User: The target is a TfoX N-terminal domain-containing protein, possibly just one domain of it. Where does this 74-residue minibinder sit on it?

Target: MPYNEELDARAFSIVSKWANISRKKMFGGVCYLMNGNMLGGVYKDYLIVRLGEIRQEKALKEPFIRPFDITGKPMKGWVMVESKGCEDKQLRKWLEDARVFVATLPEKK

Starting binder: QEIDLENVGNDEESVRRAMIYLIERRGMTYRQALDRLEEVMKKRGEAEEFRVQTNNAEAVAEFKRIEAARAAAQ

This is the structural model for those sequences.
Amino acid sequence: MPYNEELDARAFSIVSKWANISRKKMFGGVCYLMNGNMLGGVYKDYLIVRLGEIRQEKALKEPFIRPFDITGKPMKGWVMVESKGCEDKQLRKWLEDARVFVATLPEKK
Amino acid sequence: QEIDLENVGNDEESVRRAMIYLIERRGMTYRQALDRLEEVMKKRGEAEEFRVQTNNAEAVAEFKRIEAARAAAQ
């Protein structure tokens, strides 16, 4: 199933400059990992980002932000960002917020 | 044919194969199979990656089809 390749290209151009980043395919899209911890990705036409519960709560009050609950089971600490919310400045902000949270996690091998 | 669950990859094809095995050969519901694989991934520190990719309507629909096919073959 196709996912937004243009968004993936822009998002990866941002995160690939960071240390210890990898990109992997998943059902319905792609994901980006930092030090072995998933920080975000692209699912269909959405950016997904791992913000942690505190930033998730705040982010869900902003426009173009949705819970990551595609199957009706919300993921704690994650949000989806509509493509309209992923213009260059906002895209970088979301990815940097995800980087901040993931940096708090133990590194994986 | 048995699958070595401890070494199942977290990629789409590997997860699909493992789900088929657990549902068809081990008689699990798709939910039980997902829970089992998540526990395996948790031991390897990959549970979050697994949950993100399986939180997907297309993936769940496929696993339900596997479960339904097993029931029809009973």
């Amino acid at each position: 199933m196709p996912y937004n390749e243009e968004l993936d290209a822009r998002a990866f151009s941002i995160v690939s400059k960071w240390a210890n980043i990898s990109r992997k395919k998943m059902f319905g899209g792609v994901c980006y990992l930092m030090n072995g911890n998933m920080l975000g990705g692209v699912y269909k036409d959405y950016l997904i980002v791992r913000l942690g519960e505190i930033r998730q709560e705040k982010a869900l009050k902003e426009p173009f932000i949705r819970p990551f609950d595609i199957t009706g089971k919300p993921m704690k600490g994650w949000v989806m960002v509509e493509s309209k919310g992923c213009e260059d400045k906002q895209l970088r902000k979301w990815l940097e917020d995800a980087r901040v949270f993931v940096a708090t996690l133990p590194e994986k091998k | 044919q048995e699958i070595d669950l401890e070494n199942v990859g977290n990629d789409e094809e590997s997860v699909r194969r493992a789900m088929i095995y657990l549902i068809e050969r081990r008689g699990m519901t798709y939910r039980q199979a997902l829970d089992r694989l998540e526990e395996v991934m948790k031991k390897r520190g990959e549970a979050e990656e697994f949950r993100v990719q399986t939180n997907n309507a297309e993936a769940v629909a496929e696993f339900k089809r596997i479960e339904a096919a097993r029931a029809a073959a009973q």

Model: The site combines target strand residues, including Met26, Met38, Tyr43 and Trp78, with loop residues such as Phe27, Phe68 and Met75. The binder lays helix 3 across it and gathers several side chains around the target's Phe27. Every structure and outcome discussed here is computed, not measured.

User: Does the binder swap N56D undermine what the starting design already does well?

Model: No, it is predicted to build on it, and this variant becomes the working design. In a binder loop, Asn56 hydrogen-bonds to the backbone of target Phe27. Asp56 keeps the packing against target Phe27 and Tyr43, but trades that bond for one to Tyr43 and a salt bridge with Lys44. The charge pairing probably helps.

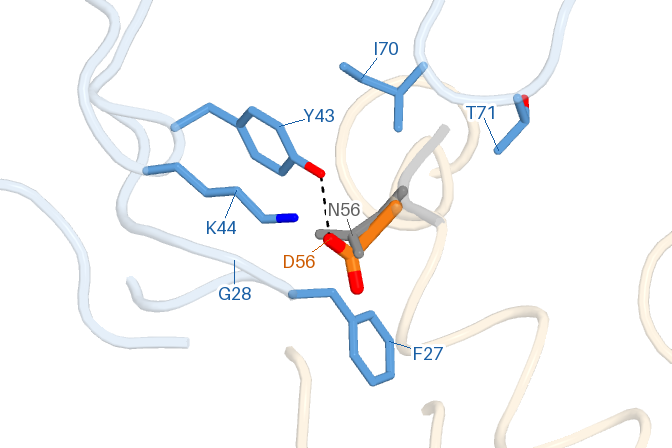
N56D beside target Phe27, Tyr43 and Lys44, with the old side chain gray, the new one orange and target residues blue. Throughout, dashed lines are the polar contacts of just the one model drawn; the text counts only contacts that most of the models share.

User: Do A57V and F63T together impair binding?

Model: Yes, predicted binding is severely impaired. In helix 4, binder Ala57 only grazes the target, while Phe63 rests against target Phe27. Losing that aromatic partner is a plausible cause, but the variant cannot be placed reliably and neither swap is isolated.

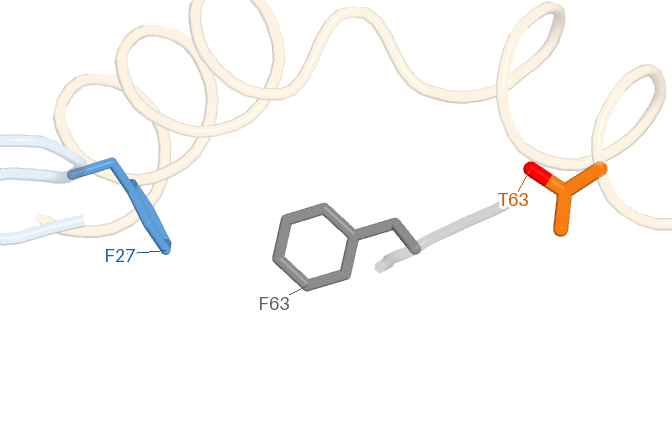
F63T laid onto the earlier design's pose, beside target Phe27.

User: Assume E49Y is introduced. Is binding predicted to drop?

Model: Yes, it is predicted to drop. Glu49 in binder helix 3 touches target Met38 and pairs with Lys108. Tyrosine keeps Met38 and reaches target Lys24, Cys31 and the Lys25 backbone, but forfeits the salt bridge, and hydrogen bonds elsewhere disappear. The added contacts apparently cannot compensate.

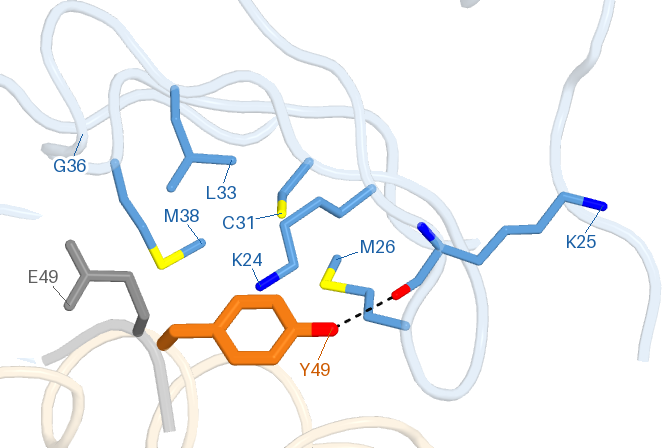
E49Y with target Lys24, Lys25, Cys31 and Met38.

User: Good or bad for binding: R16E?

Model: Very bad, by prediction. Arg16 in binder helix 1 lies against target Phe27, and with glutamate no dependable pose emerges. Arginine's long, positive side chain can sit favorably on an aromatic ring, which a shorter acid probably cannot imitate.

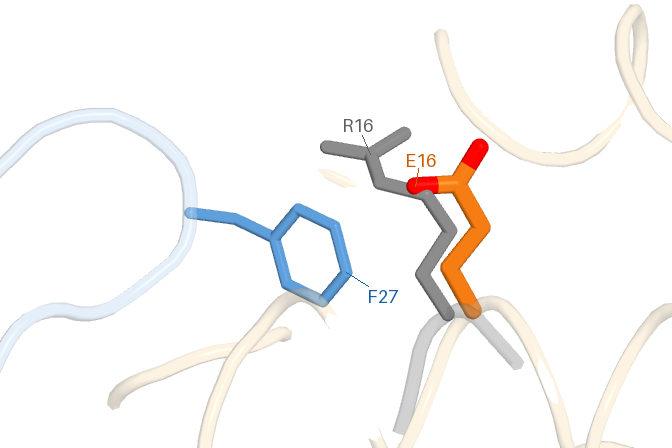
R16E laid onto the earlier design's pose, beside target Phe27.

User: Does R16W undermine what the working design does well?

Model: Yes, it is predicted to undermine it badly. Binder Arg16's contact with target Phe27 again gives way to an uncertain pose. A large aromatic side chain is apparently no substitute, suggesting that arginine's charge or flexible shape matters.

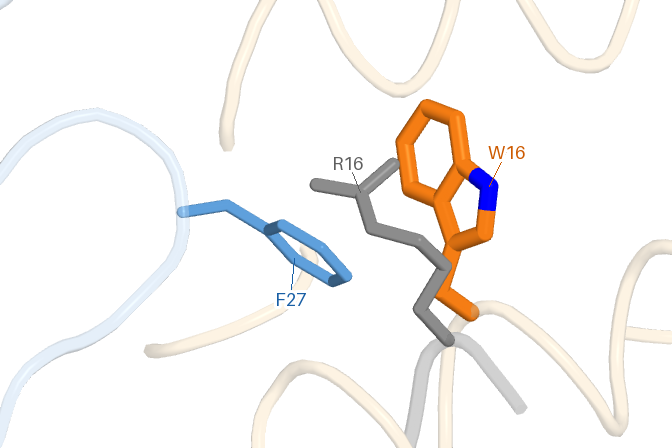
R16W beside target Phe27.

User: Does E58V impair binding?

Model: Yes, modelled binding suffers greatly. Glu58 in binder helix 4 touches target Met1, whereas valine finds no steady partner. Binder Asn10 and Asn55 also lose hydrogen bonds to target Lys24 and Thr71, respectively, so the damage may be partly indirect.

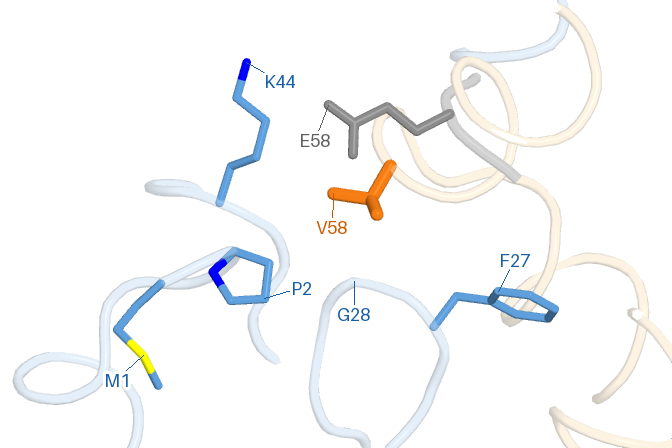
E58V with target Met1, Pro2 and Lys44.

User: Suppose E12Y goes in. Is binding expected to fall?

Model: Yes, it is expected to fall. Glu12 in binder helix 1 contacts target Met26 and Phe27. Tyrosine keeps both and adds Lys25, but binder Asn10 loses its hydrogen bond to target Lys24. The ring may unsettle this edge of the interface.

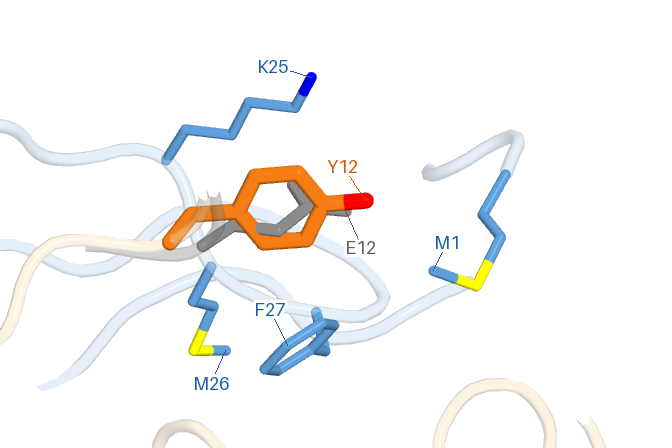
E12Y with target Lys25, Met26 and Phe27.

User: Is R51K good or bad for binding?

Model: Neither, as predicted, so the working design keeps Arg51. This helix 3 residue only brushes target Met75. Lysine preserves the charge and makes fuller contact with that methionine, without evident benefit.

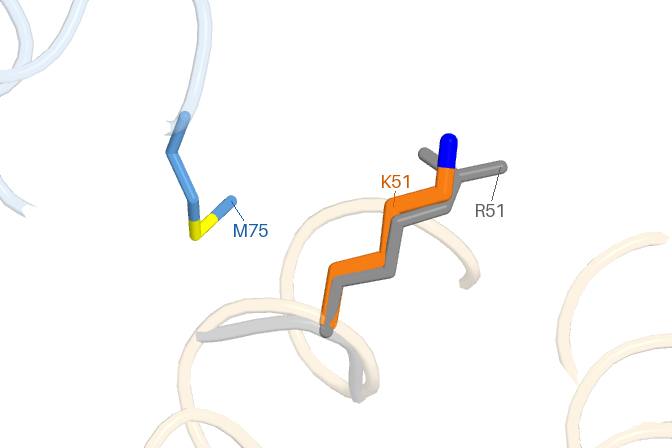
R51K beside target Met75.

User: Do Q53H and D56N undermine the working design?

Model: Yes, severely, in the prediction. Binder His53 retains glutamine's packing against target Met26 and Phe27. Binder Asn56 regains its bond to the Phe27 backbone but surrenders the hydrogen bond to target Tyr43 and the bridge to Lys44. Undoing N56D probably contributes, while histidine's share is unknown.

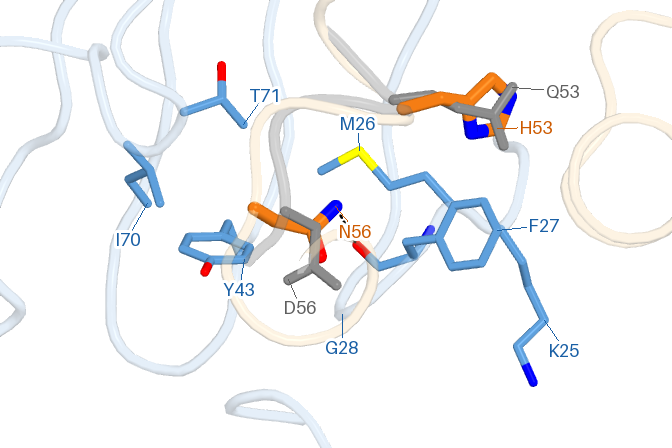
Q53H and D56N with target Met26, Phe27 and Tyr43.

User: Does V52Y impair binding?

Model: No, it improves predicted binding and joins the working design. Val52 in binder helix 3 sits among target Met38, Phe68, Met75 and Trp78. Tyrosine leaves Trp78 but reaches Tyr43 and Ile48, probably filling this hydrophobic patch better. Binder Glu12 also gains a backbone hydrogen bond and a salt bridge with target Lys25, though some other contacts lapse.

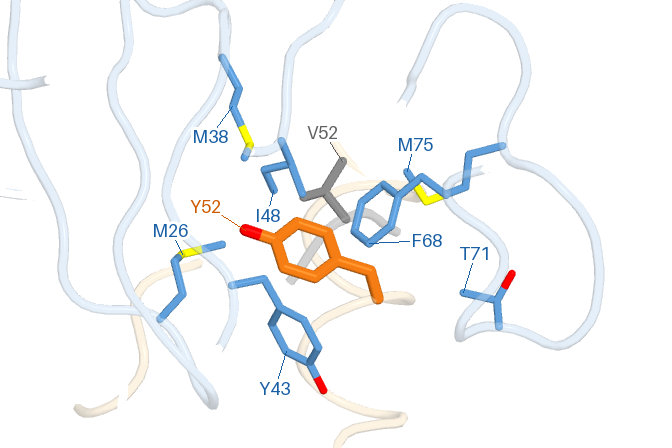
V52Y among target Met38, Tyr43, Ile48, Phe68 and Met75.

User: Assume N55V is introduced. Is binding predicted to drop?

Model: No, it is predicted to stay about level, and the swap is not kept. Either side chain at this helix 3 position leans on target Thr71, suggesting that asparagine's amide is dispensable in the working design.

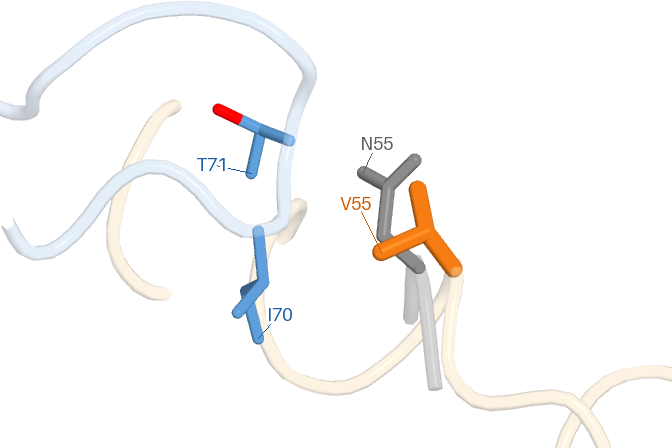
N55V beside target Ile70 and Thr71.

User: Good or bad for binding: E48D with T54V?

Model: Good, by prediction, and both helix 3 swaps enter the working design. Binder Asp48 still touches target Met75 but lacks glutamate's hydrogen bond to Trp78. Binder position 54 has no steady target contact before or after, while Tyr52 gains contact with target Met26. These contacts do not clearly explain the gain, and neither swap can take sole credit.

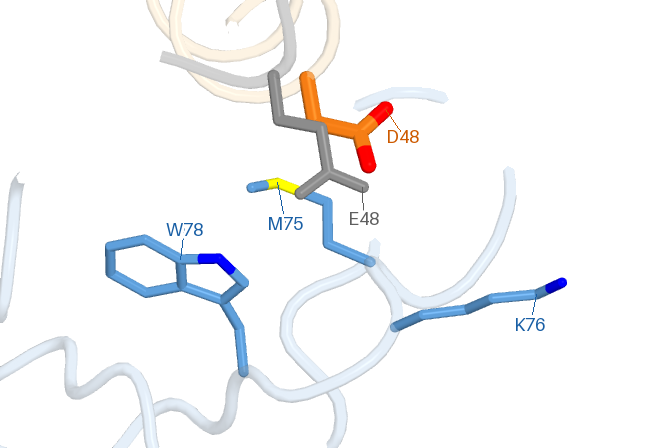
E48D with target Met75, Lys76 and Trp78.

User: Does Y52V undermine what the working design does well?

Model: Yes, it is predicted to undermine it greatly. Valine still touches target Met26, Phe68 and Met75 but loses Tyr43, Ile48 and Ile70. That supports the idea that the binder needs tyrosine's reach to span this patch.

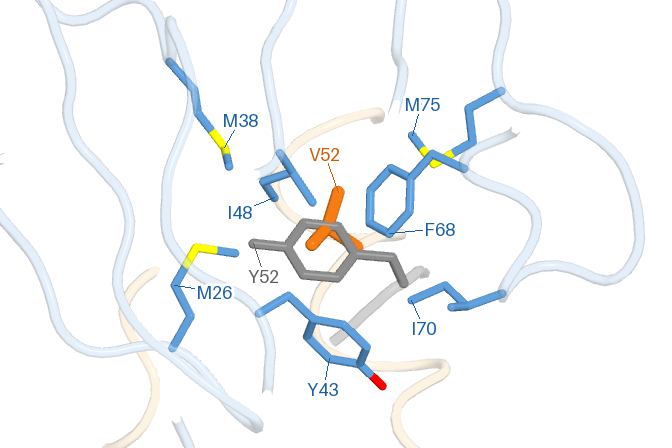
Y52V among target Met26, Tyr43, Ile48, Phe68 and Ile70.

User: Do R16E and E62D impair binding?

Model: Yes, computed binding is heavily impaired. Binder Arg16 rests on target Phe27, which binder Glu62 scarcely reaches, and the variant has no trustworthy pose. R16E alone has the same effect on an earlier design, so it may be sufficient here.

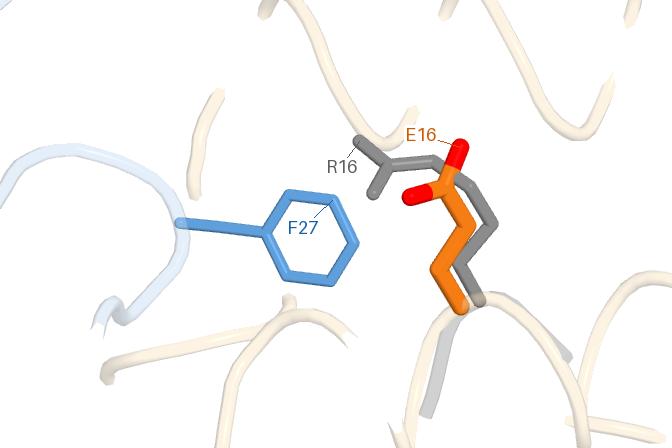
R16E superimposed on the earlier design's pose, next to target Phe27.

User: With Y52G in place, is binding expected to drop?

Model: Yes, a steep drop is expected. Tyrosine's broad packing shrinks to glancing contact with target Ile70 and Thr71. Glycine presumably leaves the patch unfilled, and may also loosen binder helix 3.

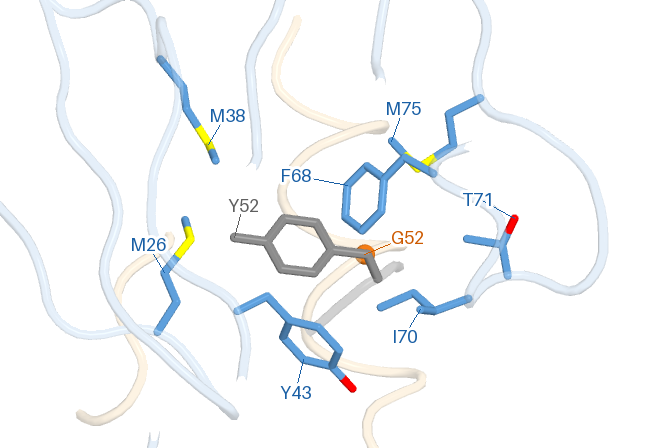
Y52G with target Tyr43, Phe68, Ile70 and Thr71.

User: Is R44E good or bad for binding?

Model: Bad, according to the prediction. Arg44 in binder helix 2 hydrogen-bonds through its backbone to target Lys108, which glutamate hardly touches. That lysine's salt bridge moves from binder Glu46 to Glu49. Adding an acid near a lysine seems here to rearrange existing pairings rather than supply another.

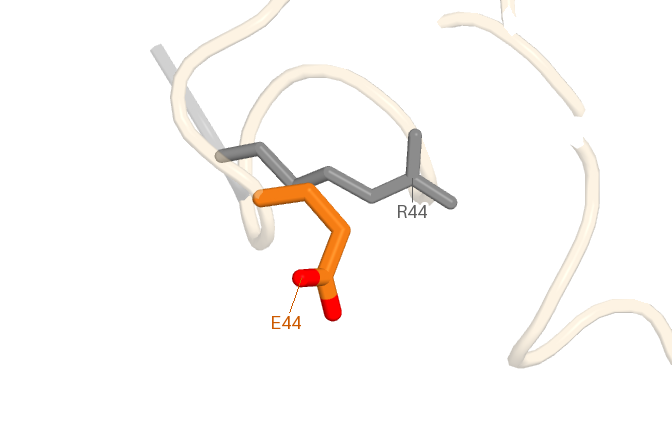
R44E, with no target residue near enough to be drawn.

User: Do E46K and Q53A undermine the working design?

Model: Yes, the predicted loss is large. In binder helix 3, Lys46 cannot keep glutamate's salt bridge to target Lys108. Binder Ala53 still touches target Met26 and Phe27 but loses the hydrogen bond to the Phe27 backbone. The binder shifts, losing contacts at target Lys24 and Lys25 and gaining others at Thr71 and Lys73. Either swap could be responsible.

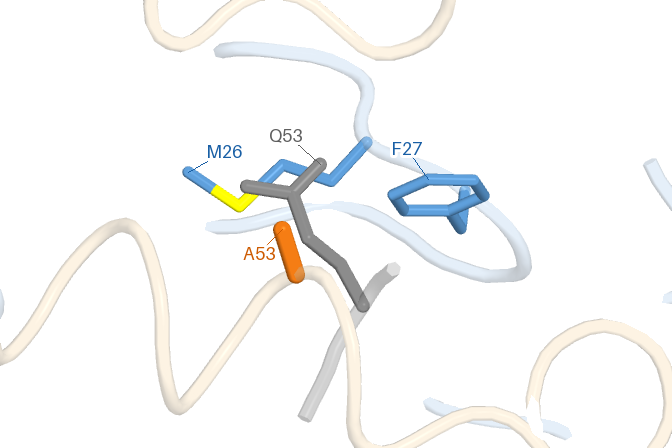
Q53A beside target Met26 and Phe27.

User: Do E12R and D56A impair binding?

Model: Yes, predicted binding is much weaker. Binder Arg12 keeps only target Phe27, losing Lys25 and Met26. Binder Ala56 keeps only packing against target Tyr43, with no hydrogen bond or Lys44 bridge, and the pose moves. Both swaps remove acids near target lysines, a plausible cause, though their effects cannot be separated.

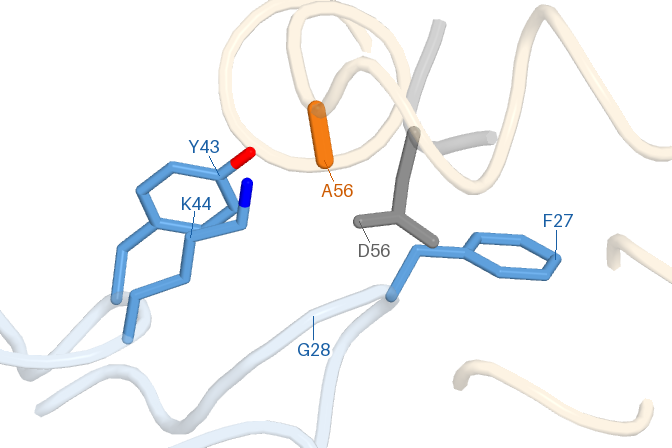
D56A with target Phe27, Tyr43 and Lys44.

User: Which design comes out best overall?

Model: The one carrying E48D, V52Y, T54V and N56D. It is predicted to bind far better than the start, with a confidently modelled interface.

Final binder: QEIDLENVGNDEESVRRAMIYLIERRGMTYRQALDRLEEVMKKRGEADEFRYQVNDAEAVAEFKRIEAARAAAQ

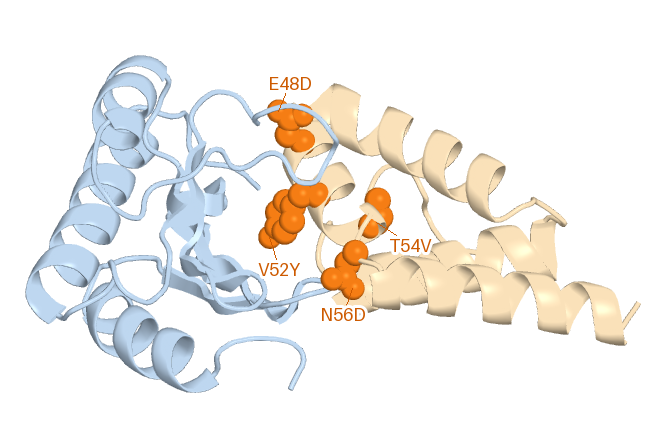
The whole final complex, with the target pale blue, the binder pale orange and side chains that differ from the start as orange spheres.

User: What does this target want from a binder?

Model: The predictions favor a large aromatic side chain at binder position 52, where tyrosine spans target Met26, Tyr43, Ile48, Phe68, Ile70 and Met75. They also favor surrounding target Phe27 with binder Val15, Arg16, Gln53, Ala59 and Phe63, although only Arg16 is tested alone.

Around that packing, they favor well-placed acids: binder Asp56 by target Tyr43 and Lys44, binder Glu12 along target Lys25, and binder Glu46 and Glu49 near target Lys108. Binder Asp48 and Val54 are supported only as a pair, while positions 51 and 55 tolerate lysine and valine, respectively.

On the binder, the predictions argue against shrinking Tyr52, replacing Arg16 with glutamate or tryptophan, reversing the charge of Arg44, or turning Glu58 into valine. They also discourage tyrosine at positions 12 and 49, where it touches more of the target yet lowers expected binding.